Scientist: A metal-binding cysteine marks the active site of our target, peptide deformylase 1 from Pseudomonas syringae pv. tomato. Its sequence is: MAILNILEFPDSRLRTLAKPVAMVDDGIRQLVDDMFETMYEAPGIGLAATQVNVHKRVVVMDLSEDRSAPMVFINPEIEKLTDEMDQYQEGCLSVPGFYENVDRPQKVRVKALDRDGKPYELVAEGLLAICIQHECDHLNGKLFVDYLSNLKRDRIKKKLEKQHKLNA

The starting nanobody, numbered sequentially rather than by an antibody scheme, is: EVQLVESGGGLVQPGRSLTLSCAASGFTVSKYTMGWYRQAPGKQRELVAAILRRSTYYIDSVRGRFTISRDNAKNSIYLQMNSLRPEDTALYYCARAVVGMGGYYEPKYWGQGTQVTVSS

Predicted structure:
């Protein structure tokens, strides 16, 4: 298993539309394993393939405190189930050090393929609903900072660009 | 009831070693991300090392000098601190770490802390 490089905002590769996985083969399973190792090492509770410069519709998540609940979403499709919104202070491995309030539907249905390519669906609520919507946004080139005011987003962008120049 | 009790701190000379211990009760340490944090005078508390299952994490300033470990039979975690420097002087806390979308958050469960002082 390998640790992949996580792209950071405002890197333009984070804006790439991910393509569907045609077949869940051993190459996709290796990507899933590498993404889990990358997510756990960072650490984080979710990671989309776009964030590691792989433009396939693959998401990994684990909301447990003890890494006991790994979840794989390949070709995920989300259906909003309620007009009720939850506000959550979101962060992102691609936007390190910044946490901002974002409103999202509190309940969604998710249809996806598992690690073996078998279809499944679930109804997500609470943190799971927030996280899967956040990660699926990555597959469409969307970041949580896109929900913020232009002023807040520009401040975050400038701070990260400054950090990247200092680290370069 | 979740309890974390640190021990093993003390006054040591630069270049020496200490082993910190954290005894946990009320939960099974092997099932959670456990961390060592430290707070130097006038500074914010910072994560030093974390462990979950076989995976470990260290901040850059201690990597190669400190080792976090777990003893499941004693329900305890340890921090072996080698080649200690004056900048390692801090109150060291054992914690059950909280992980969020953008990294580690402030844990809810802390021990009382054990003081480590490195001076000549």
């Amino acid at each position: 298993m390998a640790i992949l490089n996580i792209l950071e905002f405002p890197d333009s590769r984070l804006r790439t539309l991910a393509k569907p996985v045609a077949m869940v083969d051993d190459g996709i399973r290796q990507l899933v394993d590498d993404m889990f190792e990358t997510m756990y090492e960072a650490p984080g509770i979710g990671l989309a393939a776009t964030q590691v410069n792989v433009h396939k519709r693959v998401v990994v998540m684990d909301l447990s405190e003890d890494r006991s609940a790994p979840m794989v979403f390949i070709n995920p499709e989300i259906e909003k189930l309620t007009d009720e919104m939850d506000q959550y202070q979101e962060g992102c491995l691609s936007v390190p050090g910044f946490y901002e309030n974002v409103d999202r539907p509190q309940k969604v249905r998710v249809k996806a393929l598992d690690r073996d390519g078998k279809p499944y669906e679930l109804v997500a609520e609470g943190l799971l609903a927030i996280c899967i919507q956040h990660e699926c946004d990555h597959l469409n080139g969307k970041l949580f900072v896109d929900y913020l005011s232009n002023l807040k987003r520009d401040r975050i962008k400038k701070k990260l660009e400054k950090q990247h120049k200092l680290n370069a | 009831e979740v309890q974390l009790v640190e021990s093993g701190g003390g006054l040591v000379q630069p270049g020496r070693s200490l082993t910190l211990s954290c005894a946990a009760s009320g939960f099974t340490v092997s099932k959670y991300t456990m961390g060592w944090y430290r707070q130097a005078p006038g500074k914010q508390r910072e994560l030093v090392a974390a462990i979950l299952r076989r995976s470990t994490y260290y901040i850059d300033s201690v990597r190669g000098r400190f080792t976090i470990s777990r003893d499941n039979a004693k329900n305890s975690i340890y921090l072996q601190m080698n080649s200690l420097r004056p900048e390692d002087t801090a109150l060291y806390y054992c914690a059950r770490a909280v992980v969020g979308m953008g990294g580690y958050y402030e844990p809810k469960y802390w021990g009382q802390g054990t003081q480590v002082t490195v001076s000549s």

Colleague: Every structure and binding outcome here is computed, and none comes from an assay.

Scientist: If Lys31Asn/Arg53Trp, in CDR1 and CDR2, were the only difference from this parent sequence, would binding stay the same?

Colleague: No, it is predicted to decrease. Two positive charges go, but neither parent nor mutant docks convincingly, so contacts cannot explain it.

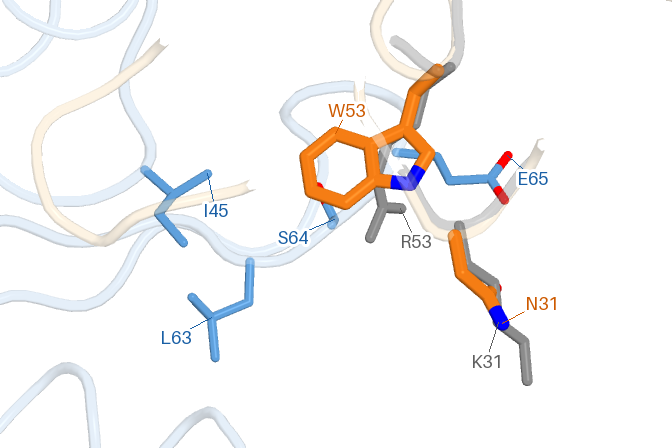
Lys31Asn/Arg53Trp, with old side chains gray and new ones orange, near target Ile45, Leu63, Ser64 and Glu65 in blue. In every panel, a dashed line is a polar contact in that particular model; the text goes by what most predictions agree on, which may be fewer bonds.

Scientist: Good or bad for binding: Tyr32Asn/Gly102Phe/Gly103Ile/Tyr105Leu?

Colleague: Bad, by prediction. CDR1 and CDR3 each lose a tyrosine, and two flexible CDR3 glycines become bulky. The binder's placement remains uncertain.

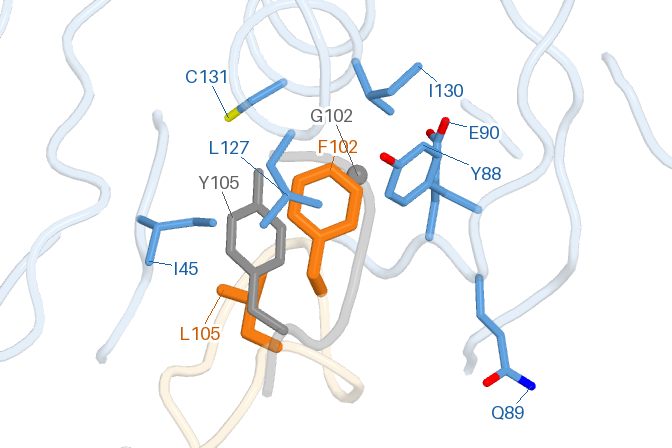
Gly102Phe and Tyr105Leu near target Ile45, Tyr88 and Ile130.

Scientist: Would Gly103Trp alone make the binder better?

Colleague: Probably not; it looks worse in the model. CDR3 may need glycine's flexibility, though no reliable structure supports that guess.

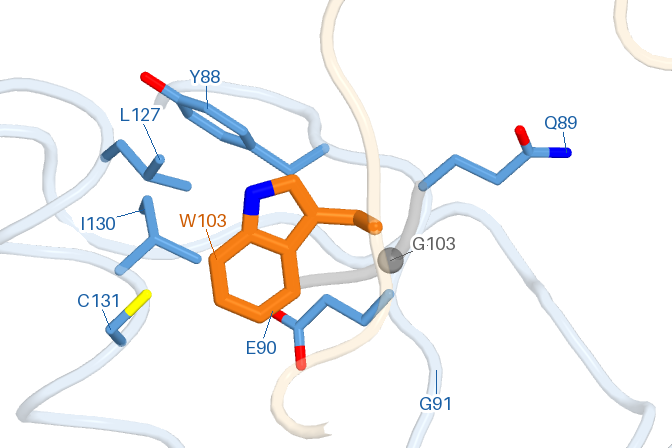
Gly103Trp near target Tyr88, Glu90 and Cys131.

Scientist: If Ala97Trp/Val99Ile/Gly102Tyr/Gly103Ser went into CDR3, would the complex be more or less stable?

Colleague: Less stable, as computed. All four residues grow, without yielding a trustworthy interface. The starting nanobody remains the parent sequence.

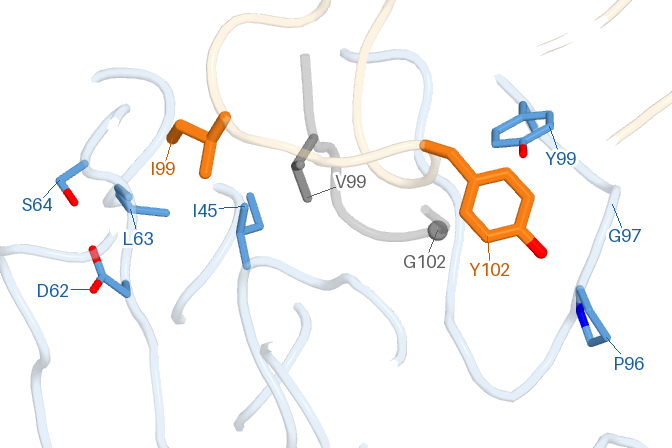
Val99Ile and Gly102Tyr near target Ile45, Leu63 and Tyr99.

Scientist: Does the Tyr57Gln/Tyr104Val mutant bind more tightly or more loosely than the parent sequence?

Colleague: More tightly, the prediction says, and both replacements carry forward. A credible binding arrangement appears: Gln57 in CDR2 grazes target Ala42, while Val104 in CDR3 rests against target Pro43. Valine suits that nonpolar ring, and smaller side chains may let the loops approach, but neither replacement is tested alone.

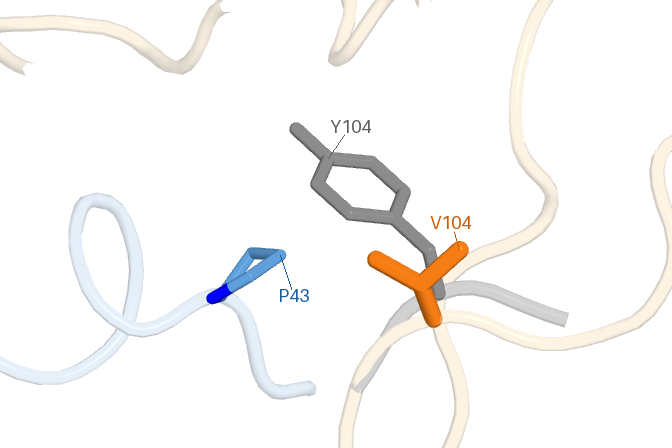
Tyr104Val beside target Pro43.

Scientist: How would you classify Arg53Tyr for affinity: enhancing, neutral or detrimental?

Colleague: Strongly detrimental, by prediction. In the parent, Arg53 of CDR2 forms a salt bridge with target Glu37 and a backbone hydrogen bond to target Glu41. The mutant has no dependable docking. A rigid, uncharged ring may fit poorly against this acidic helix.

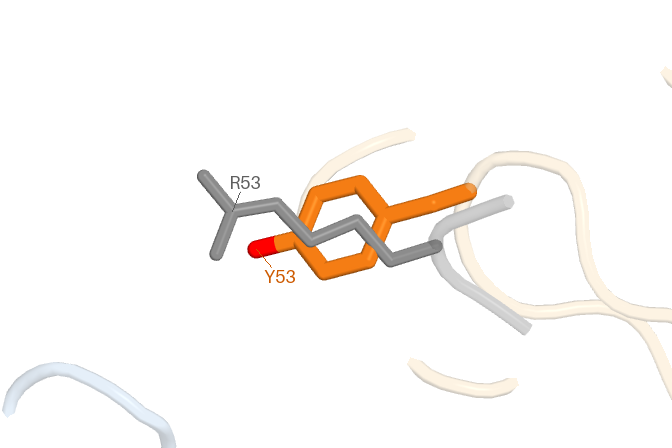
Arg53Tyr, with no target residue close enough to draw.

Scientist: With Tyr32Asn/Leu52Arg/Arg53Met/Met101His as the only difference, would binding stay the same?

Colleague: No, it is expected to fall sharply. The parent's Tyr32 lies against target Glu65 and Asp66, and its Leu52 against target Glu41 and Pro43. Its Met101 nestles among target Ile45, Tyr88, Glu90, Gly91, Ile130, Cys131 and His134. That partly nonpolar pocket may prefer flexible methionine to polar histidine. But Arg53's charge goes too, and the mutant cannot be placed confidently, so the cause is unresolved.

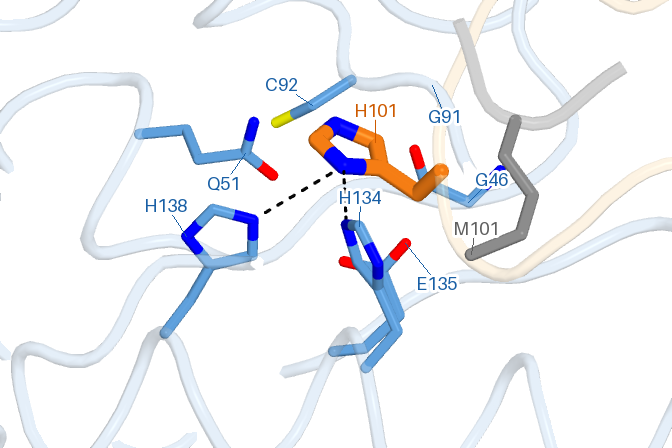
Met101His near target Cys92, His134, Glu135 and His138.

Scientist: Is Ser30Trp, in CDR1, good or bad for binding?

Colleague: Neither, as modelled, so serine stays. Ser30 only brushes target Arg67, and tryptophan finds no lasting partner. The binder shifts: Lys31 takes over from Tyr32 against target Asp66, and Leu52 moves from target Pro43 to Arg67. Binder Arg53 trades its salt bridge for a hydrogen bond to Asp66's backbone, suggesting that the bridge is replaceable.

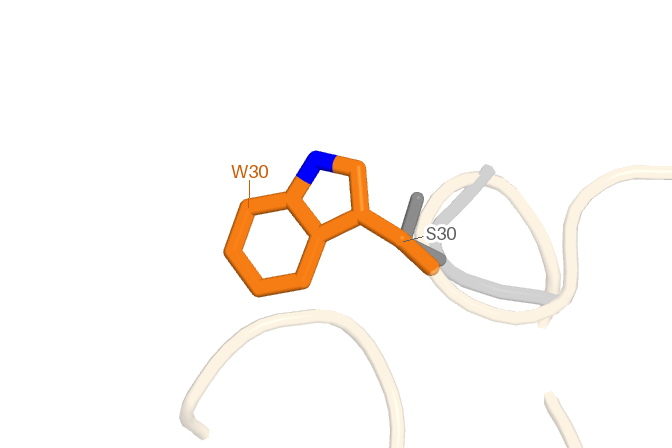
Ser30Trp, with no target residue within drawing range.

Scientist: Would Ser55Arg/Ala97Leu/Gly100Leu/Val104Ser make the binder better?

Colleague: Probably, yes; the predicted gain is large, and this becomes the parent sequence. Binder Ser55 hydrogen-bonds to target Glu41, whereas the longer Arg55 reaches the backbones of both Glu41 and Ala42. In CDR3, Gly100 skims target Gly44 and Ile45, while Leu100 leans on target Tyr99. Binder position 97 has no steady contact either way.

Ser104 gives up valine's contact with target Pro43 to lie against Tyr99, hydrogen-bonding through both hydroxyl and backbone. Binder Gly103 also bonds to Tyr99, and binder Tyr105 moves from there to Pro43. This polar network may help, although no single replacement can be credited.

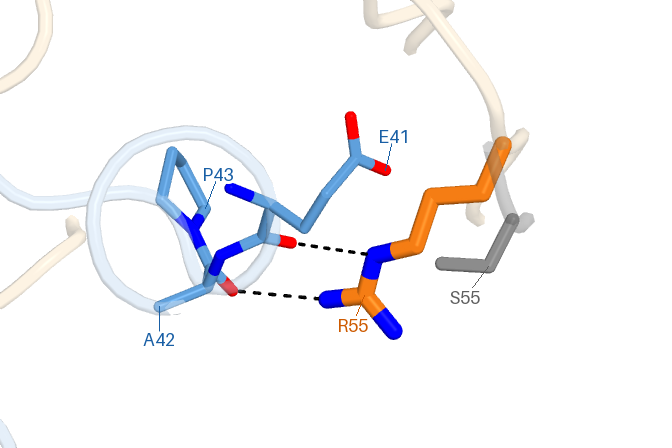
Ser55Arg beside target Glu41, Ala42 and Pro43.

Scientist: If Arg53Ser/Arg55Ser/Val99Ile/Leu100Gly went in, would the complex be more or less stable?

Colleague: About equally stable in the prediction, so the parent sequence stands. Both serines hydrogen-bond to target Glu41, and Ile99 covers target Pro43, Gly44 and Ile45 as valine does. Removing Arg53 may ease repulsion from nearby target Arg67, offsetting the contacts that binder positions 100, 103 and 104 lose with target Tyr99.

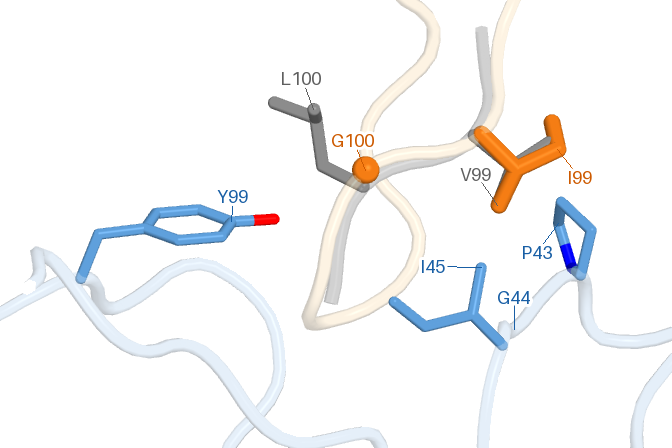
Val99Ile and Leu100Gly near target Pro43, Gly44, Ile45 and Tyr99.

Scientist: Does the Arg54Lys/Ser104Phe mutant bind more tightly or more loosely?

Colleague: Neither; it is predicted to bind about as well, and is not kept. Lysine preserves arginine's salt bridge with target Glu37. Phe104 spreads over target Gly97, Phe98 and Tyr99, perhaps compensating for the hydrogen bonds lost from binder positions 103 and 104.

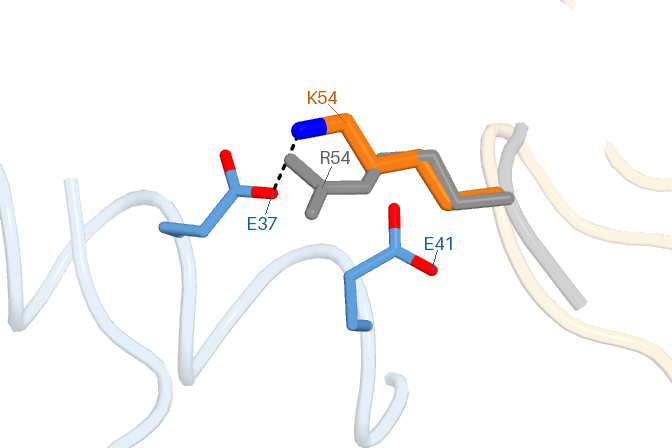
Arg54Lys beside target Glu37 and Glu41.

Scientist: Is Leu52Gly enhancing, neutral or detrimental for affinity?

Colleague: Detrimental, as computed, so leucine stays. Leu52 sits against target Pro43, while glycine holds no steady contact. Losing that nonpolar support may loosen CDR2, where Arg54 also stops resting on target Glu41.

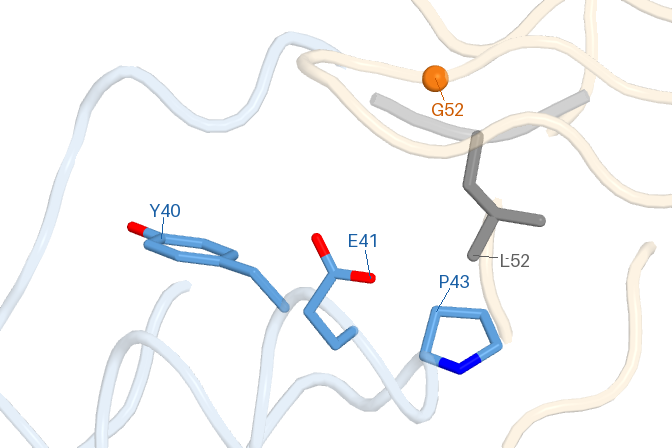
Leu52Gly near target Tyr40, Glu41 and Pro43.

Scientist: If Arg54Ile were the only difference, would binding remain the same?

Colleague: No, it is predicted to increase, and Ile54 joins the parent sequence. It gives up the salt bridge with target Glu37, keeps touching target Glu41 and adds a backbone hydrogen bond there. Binder Arg53 now pairs with both glutamates, while binder Ser30 and Thr33 gain hydrogen bonds to target Arg67. Breaking up three consecutive arginines may let CDR2 settle better.

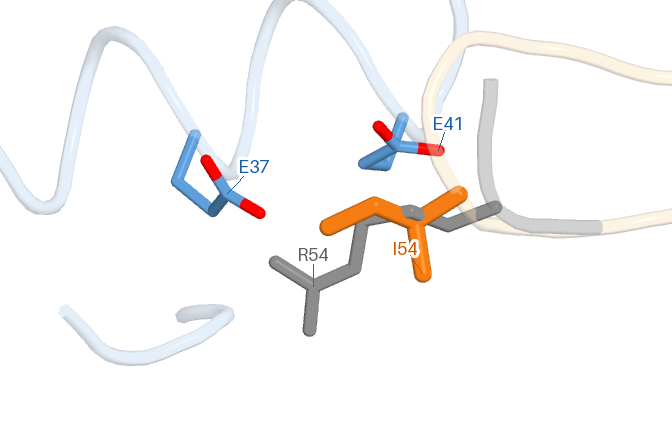
Arg54Ile beside target Glu37 and Glu41.

Scientist: Good or bad for binding: Tyr32Asn/Arg53Asn/Leu100Trp/Lys108Val?

Colleague: Very bad, by prediction, and the docking becomes uncertain. The replacements remove Arg53's salt bridges, Lys108's bridge to target Glu65, and Tyr32's ring against target Glu65 and Asp66. They also add bulk where Leu100 only grazes target Ile45 and Tyr99. Poorer charge matching is plausible, but the effects cannot be separated.

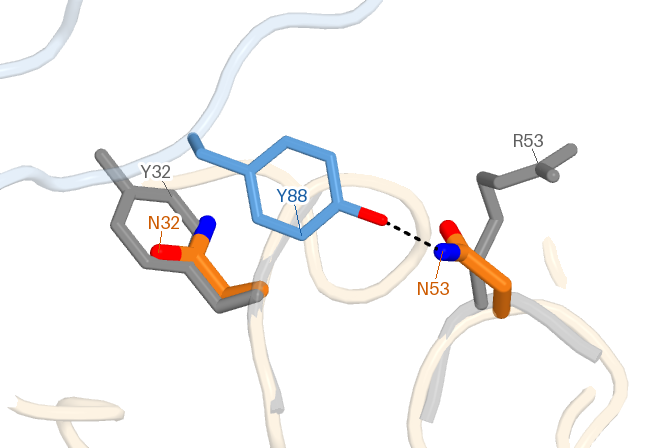
Arg53Asn and Tyr32Asn, with target Tyr88.

Scientist: Which design comes out best overall?

Colleague: The one carrying Arg54Ile/Ser55Arg/Tyr57Gln/Ala97Leu/Gly100Leu/Tyr104Ser. It is predicted to bind far better than the start, with a confidently modelled interface: EVQLVESGGGLVQPGRSLTLSCAASGFTVSKYTMGWYRQAPGKQRELVAAILRIRTQYIDSVRGRFTISRDNAKNSIYLQMNSLRPEDTALYYCARLVVLMGGSYEPKYWGQGTQVTVSS

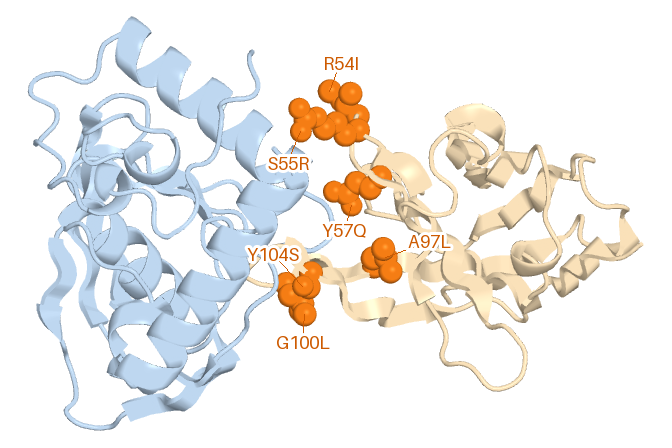
The final complex, with target pale blue, binder pale orange and side chains that differ from the start as orange spheres.

Scientist: So what does this target want from a binder?

Colleague: The predictions favor nonpolar anchors: binder Met101 in the pocket around target Ile45, Cys131 and His134, with binder Leu52, Val99 and Tyr105 on target Pro43. Against target Tyr99, either hydrogen-bonding serine or aromatic phenylalanine seems acceptable at binder position 104.

They also favor selectively placed positive charge. Binder Arg53 faces target Glu37 and Glu41, though serine is tolerated there in one combination, and neighboring position 54 does better with isoleucine than arginine. Binder Arg96 and Lys108 pair with target Glu65, which binder Tyr32 also covers, while CDR1 hydrogen-bonds to target Arg67.

The clearest things to avoid in the binder are glycine at 52, tyrosine at 53 and, at least in the starting sequence, tryptophan at 103. Replacing Tyr32, Met101 or Lys108 looks risky too, although that evidence comes only from combined replacements.